# Substitutions in an Fv against a MoaF-like protein

The target was a MoaF-like domain-containing protein from Cytophagales, possibly a single domain of it.

Target sequence: MKLLSIVAMLLTTATALAQTPANSSAVQNKVWHYSLSGYEVDMTYLSDTTLRWQDKTRDETDPCKTHRLSDHTLLVGWYESDKTFVSLYSDFATGEAYCHVFRPDGKIIPMKGTLVPKK

Starting Fv: VH: EVQLVESGGGLVQPGGSLRLSCAASGFTLSSGSMHWVRQAPGKGLEWVAYILLDTGDTSYADSVKGRFTISADTSKNTAYLQMNSLRAEDTAVYYCARYYYTNDELEGYWGQGTLVTVSS VL: DIQMTQSPSSLSASVGDRVTITCRASQSIGKALAWYQQKPGKAPKLLIYSADSLQSGVPSRFSGSRSGTDFTLTISSLQPEDFATYYCQQDDFISFTFGQGTKVEIK

In silico complex, binder last:
Amino acid sequence: MKLLSIVAMLLTTATALAQTPANSSAVQNKVWHYSLSGYEVDMTYLSDTTLRWQDKTRDETDPCKTHRLSDHTLLVGWYESDKTFVSLYSDFATGEAYCHVFRPDGKIIPMKGTLVPKK
Amino acid sequence: EVQLVESGGGLVQPGGSLRLSCAASGFTLSSGSMHWVRQAPGKGLEWVAYILLDTGDTSYADSVKGRFTISADTSKNTAYLQMNSLRAEDTAVYYCARYYYTNDELEGYWGQGTLVTVSS
Amino acid sequence: DIQMTQSPSSLSASVGDRVTITCRASQSIGKALAWYQQKPGKAPKLLIYSADSLQSGVPSRFSGSRSGTDFTLTISSLQPEDFATYYCQQDDFISFTFGQGTKVEIK
């Protein structure tokens, strides 16, 4: 096997590792600060099936379902412990975020805003 | 400094209408929530309605659903409460309040209130 | 809907007394509770947010605490300016519920 073939393969794998799917190591296990219609919350994506969210008054870890819409966009859905359902769209390249919050009483609350990495 | 100034209160007969205004200064009405809270004479505080300023989402107390409409005009930096089909039990001081949650504090500002009297 | 049950509805106290006011949420709200002071003819004034955080400019004799769904406002040494009505409020950003209020009067 020629050395150039090994280097090209390593560069290809390095490029694949440098590509950041939204639920990859660049997103996962980091804290992301969201501001949604004047509500601030910190999100940690622990895995494709588990997230933690925390605001000033609550800190909760919930099962979730994750859909990767593109290299930089994620749609995540989960039930909070009070049976509220959240569908959260995140664009990690633009910092745009949108969600629908579905209350157990049937109310649907549209919210929108931004996300940034938290230091 | 954030200030909220209510206006538009007054005396009205049952079945009548009033439009309350809440003029904001010291911040731009672009995000967060605006609320109306009322207090009948000698009684406690009762939440009436909210609006999420950037999405336009609204919610109302059961006692006012179908009669009251909350709105905002960001170009005038003003929130509104349209009150229709007024009843004697709507007699109260009406406060507007702004809530905005930051990492370090709750921004909870209240106006001075405007009196609505519903009587024959 | 969450109900906030506040007690007592009124109390009489002397300057210097330690005063406690309680508020119970009908279900878990975490730390999403605020305390307000209201004097006659005035708008409510925020004292405590997030159950136990003192608002800027509020005297340190005011404090809040939480045990589960039970919340307490404490005035460690009552002053003449503290005679007012106090309200707890569920502070869930988009869902608001007030307690019935507690009137603190001079004995």
């Amino acid at each position: 096997m020629k050395l150039l073939s090994i280097v090209a393969m390593l560069l290809t794998t390095a490029t694949a590792l440098a590509q950041t799917p939204a639920n990859s190591s660049a997103v996962q296990n980091k804290v992301w600060h969201y501001s949604l219609s004047g509500y601030e919350v910190d999100m940690t994506y622990l895995s494709d099936t588990t997230l933690r969210w925390q605001d000033k008054t609550r800190d909760e870890t919930d099962p979730c379902k994750t859909h990767r819409l593109s290299d930089h966009t994620l749609l995540v859905g989960w039930y909070e412990s009070d049976k509220t359902f959240v569908s959260l769209y995140s664009d990690f390249a633009t910092g745009e975020a949108y969600c629908h919050v579905f209350r157990p009483d049937g109310k649907i609350i549209p919210m929108k805003g931004t996300l940034v990495p938290k230091k | 400094e954030v200030q909220l100034v209510e206006s538009g209160g007054g005396l009205v007969q049952p079945g009548g209408s009033l439009r309350l205004s809440c003029a904001a200064s010291g911040f731009t009405l672009s995000s967060g929530s605006m609320h109306w809270v009322r207090q009948a004479p000698g009684k406690g505080l009762e939440w009436v309605a909210y609006i999420l300023l950037d999405t336009g989402d609204t919610s109302y107390a059961d006692s006012v659903k179908g009669r009251f409409t909350i709105s905002a005009d960001t170009s005038k930096n003003t929130a509104y409460l349209q009150m229709n089909s007024l009843r004697a039990e709507d007699t109260a001081v009406y406060y507007c309040a702004r809530y905005y949650y930051t990492n370090d504090e709750l921004e909870g500002y209240w106006g001075q209130g405007t009196l609505v009297t519903v009587s024959s | 809907d969450i109900q906030m049950t506040q007690s007592p509805s009124s109390l009489s106290a002397s300057v210097g007394d330690r005063v406690t006011i309680t508020c119970r949420a009908s279900q878990s709200i975490g730390k999403a509770l605020a305390w307000y002071q209201q004097k006659p003819g005035k708008a409510p004034k925020l004292l405590i947010y997030s159950a136990d955080s003192l608002q800027s400019g509020v005297p340190s004799r005011f404090s809040g605490s939480r045990s589960g769904t039970d919340f307490t406002l404490t005035i460690s040494s009552l002053q003449p300016e503290d005679f007012a009505t106090y309200y707890c409020q569920q502070d869930d950003f988009i869902s608001f519920t007030f307690g019935q209020g507690t009137k603190v009067e001079i004995k």

Numbering is sequential along each chain. In the starting design, CDR-H2 of VH lay against target Ser37, Lys107 and the strand from Pro110 to Lys112, while CDR-H3 met target Gly38. VL reached target Thr57 with CDR-L1, and Tyr39, Ile109 and Met111 with CDR-L3.

All structures and binding effects here came from computation, not measurement. Each mutant was built on and compared with the incumbent, the best design up to that point.

## VH N103Y

VH Asn103, in CDR-H3, only grazed target His33, Glu40 and Lys56. The binder bearing N103Y was predicted to engage the target less tightly than the incumbent, the starting design. The mutant had no reliable pose; the ring may have been too bulky here.

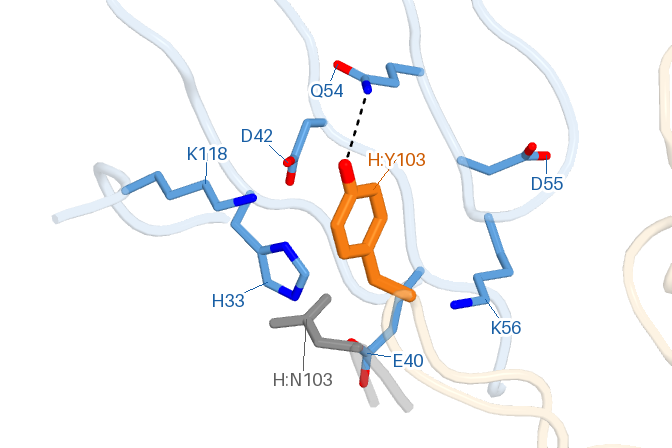
VH N103Y near target His33, Glu40 and Lys56, with the old side chain gray, the new one orange and target residues blue. Each close-up shows one of several predicted models, with close polar atoms joined by dashes; the text counts only contacts that most of the models share.

## VH D54I

VH Asp54, in CDR-H2, hydrogen-bonded to target Ser37 and lay against Lys112. Our model estimated that D54I greatly diminished binding. No dependable pose emerged, plausibly because isoleucine offers neither a hydrogen-bond acceptor for the serine nor a charge to complement the lysine.

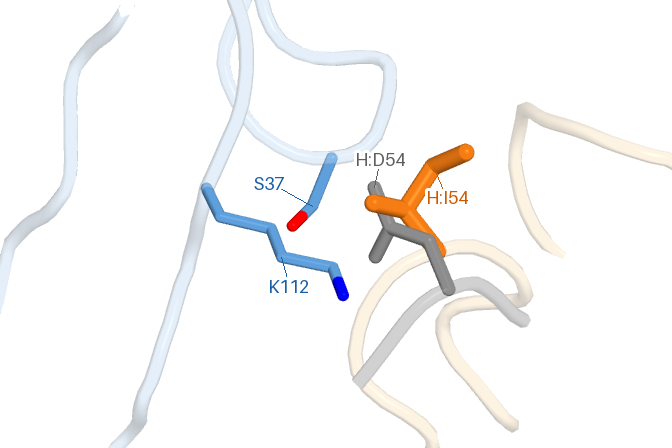
VH D54I overlaid on the incumbent's pose, with target Ser37 and Lys112.

## VH S31T/T102S and VL G30F

VH Ser31 brushed target Gly38, VH Thr102 brushed Glu40, and VL Gly30 had no steady contact. Judged against the incumbent, this combination conferred much poorer predicted binding. Its placement was uncertain, and such faint original contacts did not explain the loss.

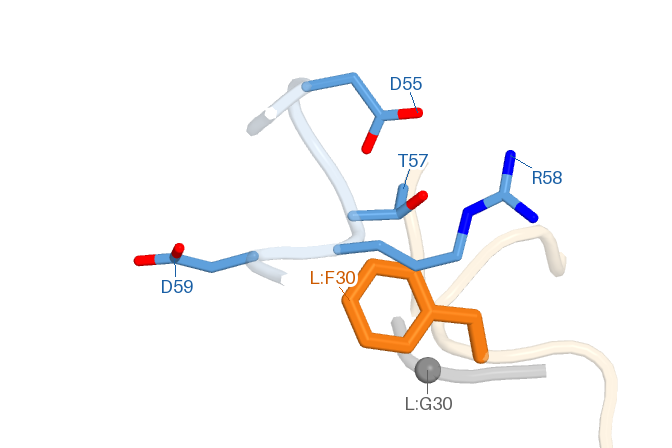
VL G30F overlaid on the incumbent's pose, with target Asp55, Thr57, Arg58 and Asp59.

## VL G30F/I94T

VL Gly30, in CDR-L1, made no lasting contact, while VL Ile94, in CDR-L3, rested on target Ile109. Against the incumbent, the pair was computed to be far weaker. No trustworthy pose was found. Losing the hydrophobic contact with Ile109 may have mattered, but neither substitution was tested alone.

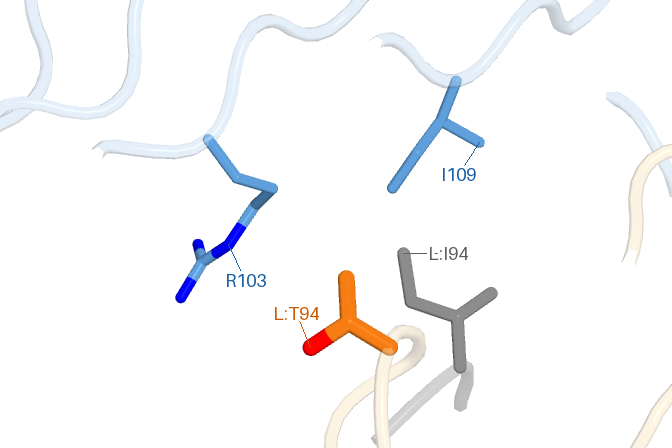
VL I94T overlaid on the incumbent's pose, with target Arg103 and Ile109.

## VH T102H

VH Thr102 sat at the fringe of target Glu40. The binder bearing T102H was expected to engage the target about as tightly as the incumbent, and was not kept. Histidine likewise only skimmed Glu40, suggesting that this side chain contributed little. Elsewhere, VL Asp1 came near the similarly charged target Asp105.

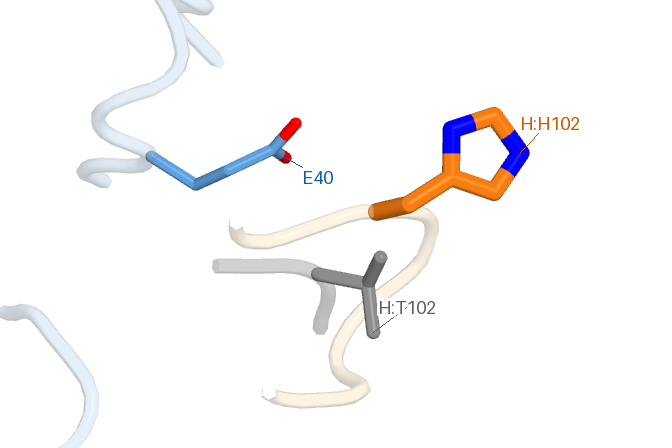
VH T102H beside target Glu40.

## VH D57F/N103L and VL I94T

VH Asp57 formed a salt bridge with target Lys107 and touched Pro110. VH Asn103 grazed His33, Glu40 and Lys56, and VL Ile94 rested on Ile109. Our model estimated that these substitutions greatly boosted binding, and the mutant became the incumbent.

VH Phe57 covered target Ile109 and Pro110. VH Leu103 nestled against His33, Glu40, Val41 and Asp55, with its backbone hydrogen-bonded to Glu40, and VL Thr94 lay against Arg103 and Lys107. The added nonpolar packing apparently outweighed losing the salt bridge and the VH Thr58 backbone bond to Lys107, as well as bringing VL Asp92 near target Asp82. Phe57 may also have taken over Ile109 from VL Ile94, though the individual contributions were not separated.

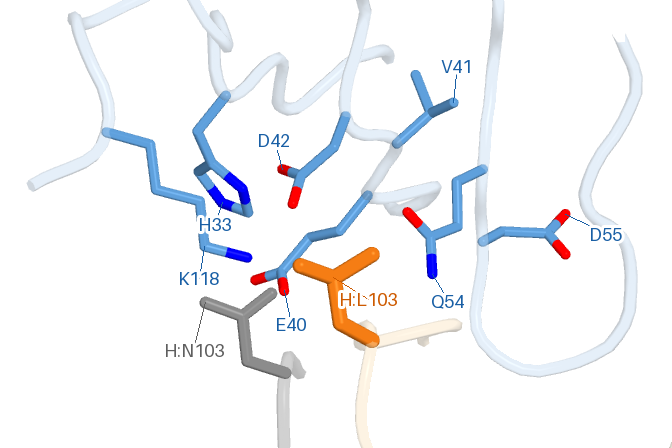
VH N103L among target His33, Glu40, Val41 and Asp55.

## VH L29Y/Y101I/T102E

VH Leu29 had no steady contact. VH Tyr101 paired its backbone with target Gly38 and Glu40 and leaned on Tyr39, while VH Thr102 now packed against Glu40. Relative to the incumbent, the mutant showed sharply diminished predicted binding. It could not be placed with confidence. A glutamate beside Glu40 could be repelled, and isoleucine may have replaced the tyrosine's packing poorly.

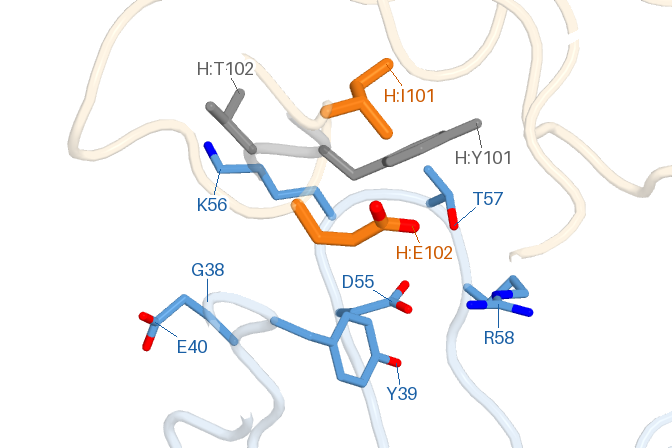
VH Y101I/T102E with target Gly38, Tyr39 and Glu40.

## VH L103G

VH Leu103 contacted target His33, Glu40, Val41 and Asp55. Compared with the incumbent, L103G was modelled as far weaker. Glycine scarcely reached Glu40, VH Tyr100 and Tyr101 lost their hold on Gly38, and Tyr101 also left Tyr39. A new backbone bond between VL Lys31 and target Thr57 did not compensate. The leucine therefore seemed to anchor the surrounding CDR-H3 loop.

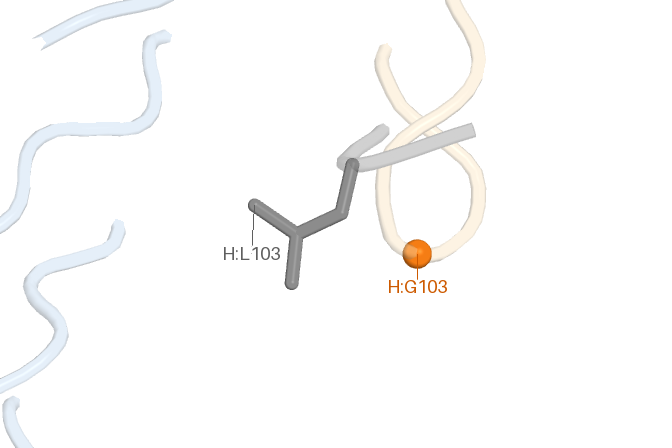
VH L103G with the old binder overlaid on the new pose, where no target residue is close enough to be drawn.

## VH S31G/L103F

VH Ser31 lightly touched target Gly38, and VH Leu103 sat against His33, Glu40, Val41 and Asp55. The binder bearing S31G/L103F was predicted to engage the target far less tightly than the incumbent. Its pose was unreliable. Together with the tyrosine result, this suggested that aromatic rings fit position 103 poorly, although S31G may have contributed.

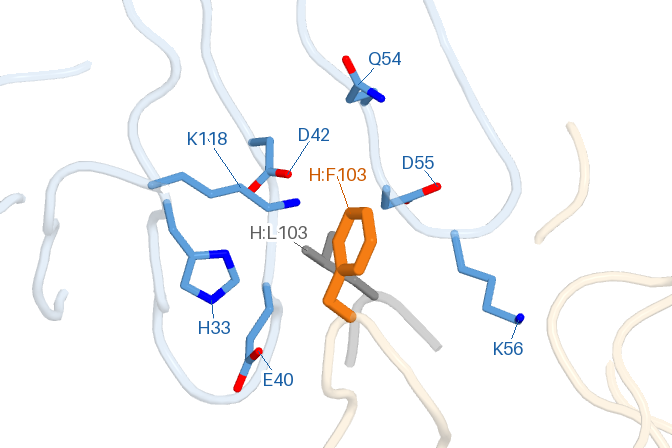
VH L103F near target His33, Glu40 and Asp55.

## VL G30F/F93L

VL Gly30 still lacked a steady partner, while VL Phe93 lay against target Tyr39, Ile109 and Met111. Our model estimated that G30F/F93L boosted binding, and both were carried forward.

VL Phe30 packed against target Arg58 and Asp82, VL Leu93 kept Tyr39, and VH Leu52 gained Met111. The new ring probably added buried surface, while the smaller leucine may have let neighboring residues settle. G30F had earlier appeared in two much poorer mutants, so either its effect depended on context or its companions caused those losses.

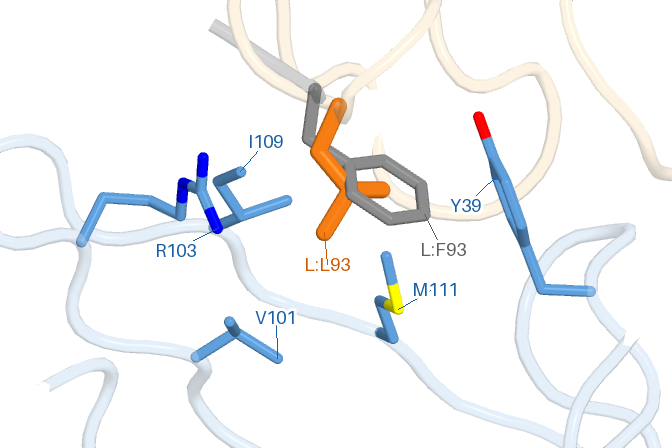
VL F93L with target Tyr39, Ile109 and Met111.

## VL Y49L

VL Tyr49, a framework residue just before CDR-L2, had no steady target contact. Judged against the incumbent, Y49L conferred improved predicted binding, and the mutant replaced it. Leucine packed against target Lys56, presumably along the lysine's nonpolar stem. VL Phe30 traded Asp82 for Thr57, which VL Lys31 released, and VH Leu103 firmed up its contact with Val41.

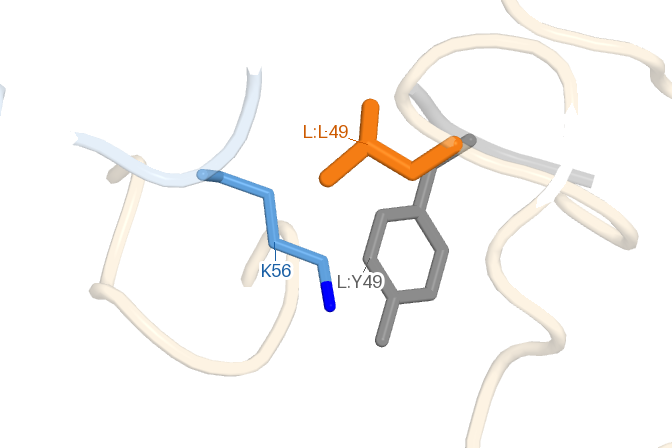
VL Y49L beside target Lys56.

## VH L52Y and VL K31R/L49M

VH Leu52 rested on target Met111, VL Lys31 skimmed Thr57, and VL Leu49 lay along Lys56. Set against the incumbent, this mutant was computed to be much weaker. No convincing pose was obtained. Tyrosine may have crowded the surface around Met111, but either VL substitution could also have been responsible.

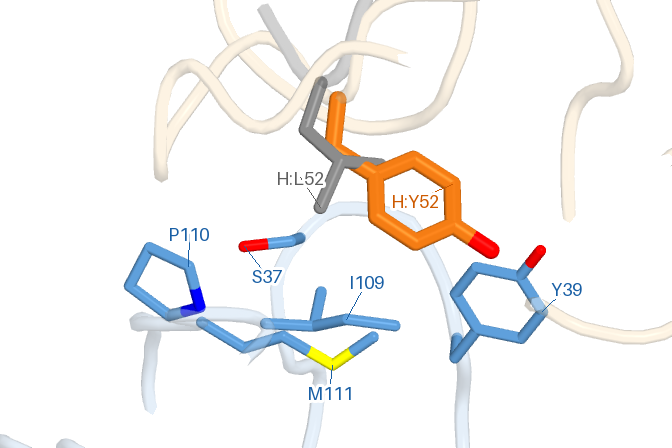
VH L52Y overlaid on the incumbent's pose, with target Tyr39, Pro110 and Met111.

## VH G32I and VL S50T/T94D

VH Gly32 grazed target Ser37 and Gly38. VL Ser50 hydrogen-bonded to Thr57 and the Lys56 backbone, and VL Thr94 lay against Arg103 and Lys107. The binder bearing all three substitutions was expected to engage the target far less tightly than the incumbent. Its position was poorly defined. Aspartate might have suited its basic neighbors, but extra bulk at VH 32 or VL 50 could have obstructed close approach.

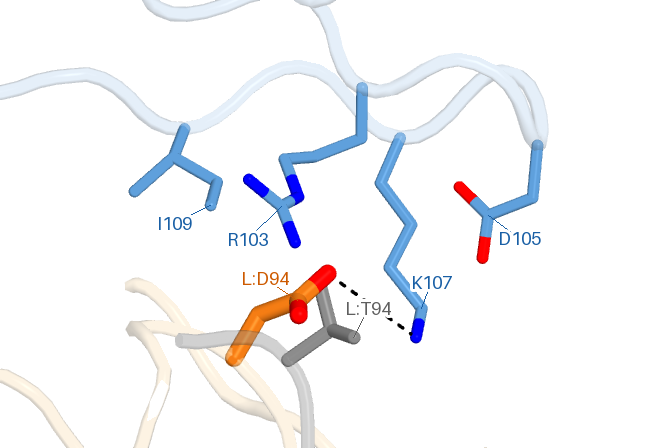
VL T94D near target Arg103, Asp105 and Lys107.

## VH D54A and VL S50G

VH Asp54 hydrogen-bonded to target Ser37, and VL Ser50 to Lys56 and Thr57. Our model estimated that the pair severely diminished binding. The mutant lacked a dependable pose, consistent with removing hydrogen-bonding side chains from both VH and VL at once.

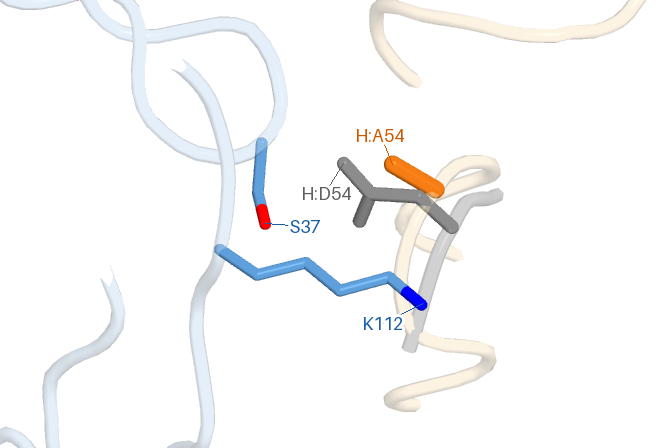
VH D54A overlaid on the incumbent's pose, with target Ser37 and Lys112.

## VH Y100R

VH Tyr100 lay over target Gly38 and Glu40. Relative to the incumbent, Y100R conferred greatly diminished predicted binding. Despite the nearby glutamate, arginine found no steady partner. VH Leu103 lost Val41 and its backbone bond to Glu40, and VL Phe30 left Thr57. The flat ring probably steadied CDR-H3 in a way that a flexible, charged chain could not.

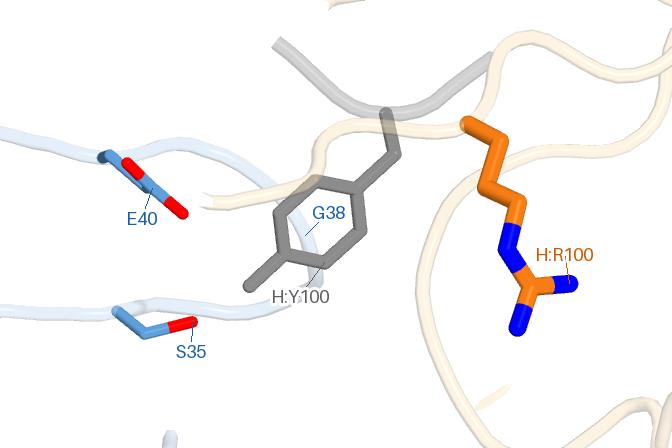
VH Y100R with target Ser35, Gly38 and Glu40.

## VH D54L and VL L93Y

VH Asp54 contacted target Ser37 and Lys112, and VL Leu93 by now touched Tyr39, Ile109 and Met111. Versus the incumbent, the double mutant was modelled as far weaker. No credible pose emerged. Every nonpolar replacement of Asp54 had now accompanied a large loss, so the result said little about L93Y itself.

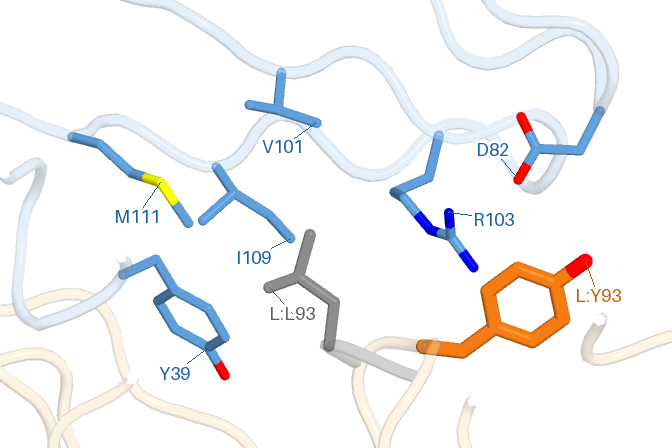
VL L93Y overlaid on the incumbent's pose, with target Tyr39, Ile109 and Met111.

## VH F57S and VL A32K

VH Phe57 covered target Ile109 and Pro110, while VL Ala32 just reached Thr57. The binder bearing these substitutions was predicted to engage the target much less tightly than the incumbent.

VH Ser57 retained only Pro110. VL Lys32 packed against Thr57 and formed a salt bridge with Asp82, but came close to the positively charged Arg58 and Arg103. VH Leu52 lost Met111, and VL Phe30 exchanged Thr57 and Arg58 for Asp82. Lost packing and charge repulsion likely outweighed the gains, which included a VH Asp54 backbone bond to target Lys112.

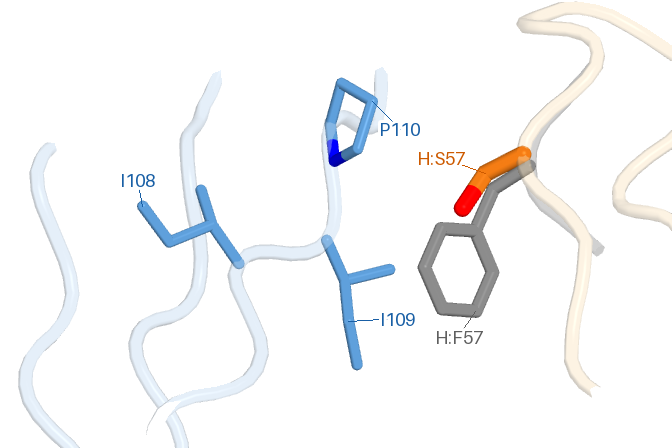
VH F57S beside target Ile108, Ile109 and Pro110.

## The final design and the target's preferences

The best design carried VH D57F/N103L and VL G30F/Y49L/F93L/I94T. It was predicted to bind far better than the starting Fv, with a confidently modelled interface.

Final Fv: VH: EVQLVESGGGLVQPGGSLRLSCAASGFTLSSGSMHWVRQAPGKGLEWVAYILLDTGFTSYADSVKGRFTISADTSKNTAYLQMNSLRAEDTAVYYCARYYYTLDELEGYWGQGTLVTVSS VL: DIQMTQSPSSLSASVGDRVTITCRASQSIFKALAWYQQKPGKAPKLLILSADSLQSGVPSRFSGSRSGTDFTLTISSLQPEDFATYYCQQDDLTSFTFGQGTKVEIK

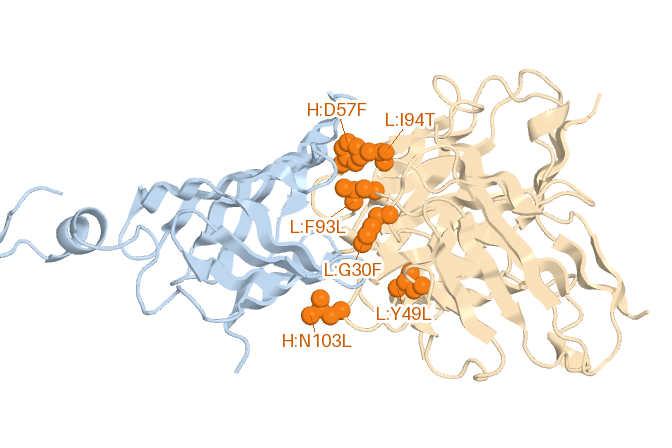
The final complex, with the target pale blue, the binder pale orange and side chains that differ from the start as orange spheres.

The predictions favored a CDR-H3 held against target Gly38 to Glu40 by backbone hydrogen bonds, with tyrosine at VH 100 and a medium-sized aliphatic leucine at VH 103. They also favored aspartate at VH 54, facing Ser37 and Lys112. Single substitutions supported these three side-chain choices, as they did leucine at VL 49 against Lys56.

With less certainty, the predictions favored hydrophobic cover for target Ile109 to Met111 from VH Leu52, VH Phe57 and VL Leu93. The best design also placed an aromatic ring at VL 30 against Thr57 and Arg58, a small hydrogen-bonding serine at VL 50, and threonine at VL 94 beside Arg103 and Lys107.

The modelling argued against glycine or aromatic rings at VH 103, nonpolar residues at VH 54, and arginine at VH 100. It also cautioned against giving up packing for a salt bridge, especially where like charges lie nearby.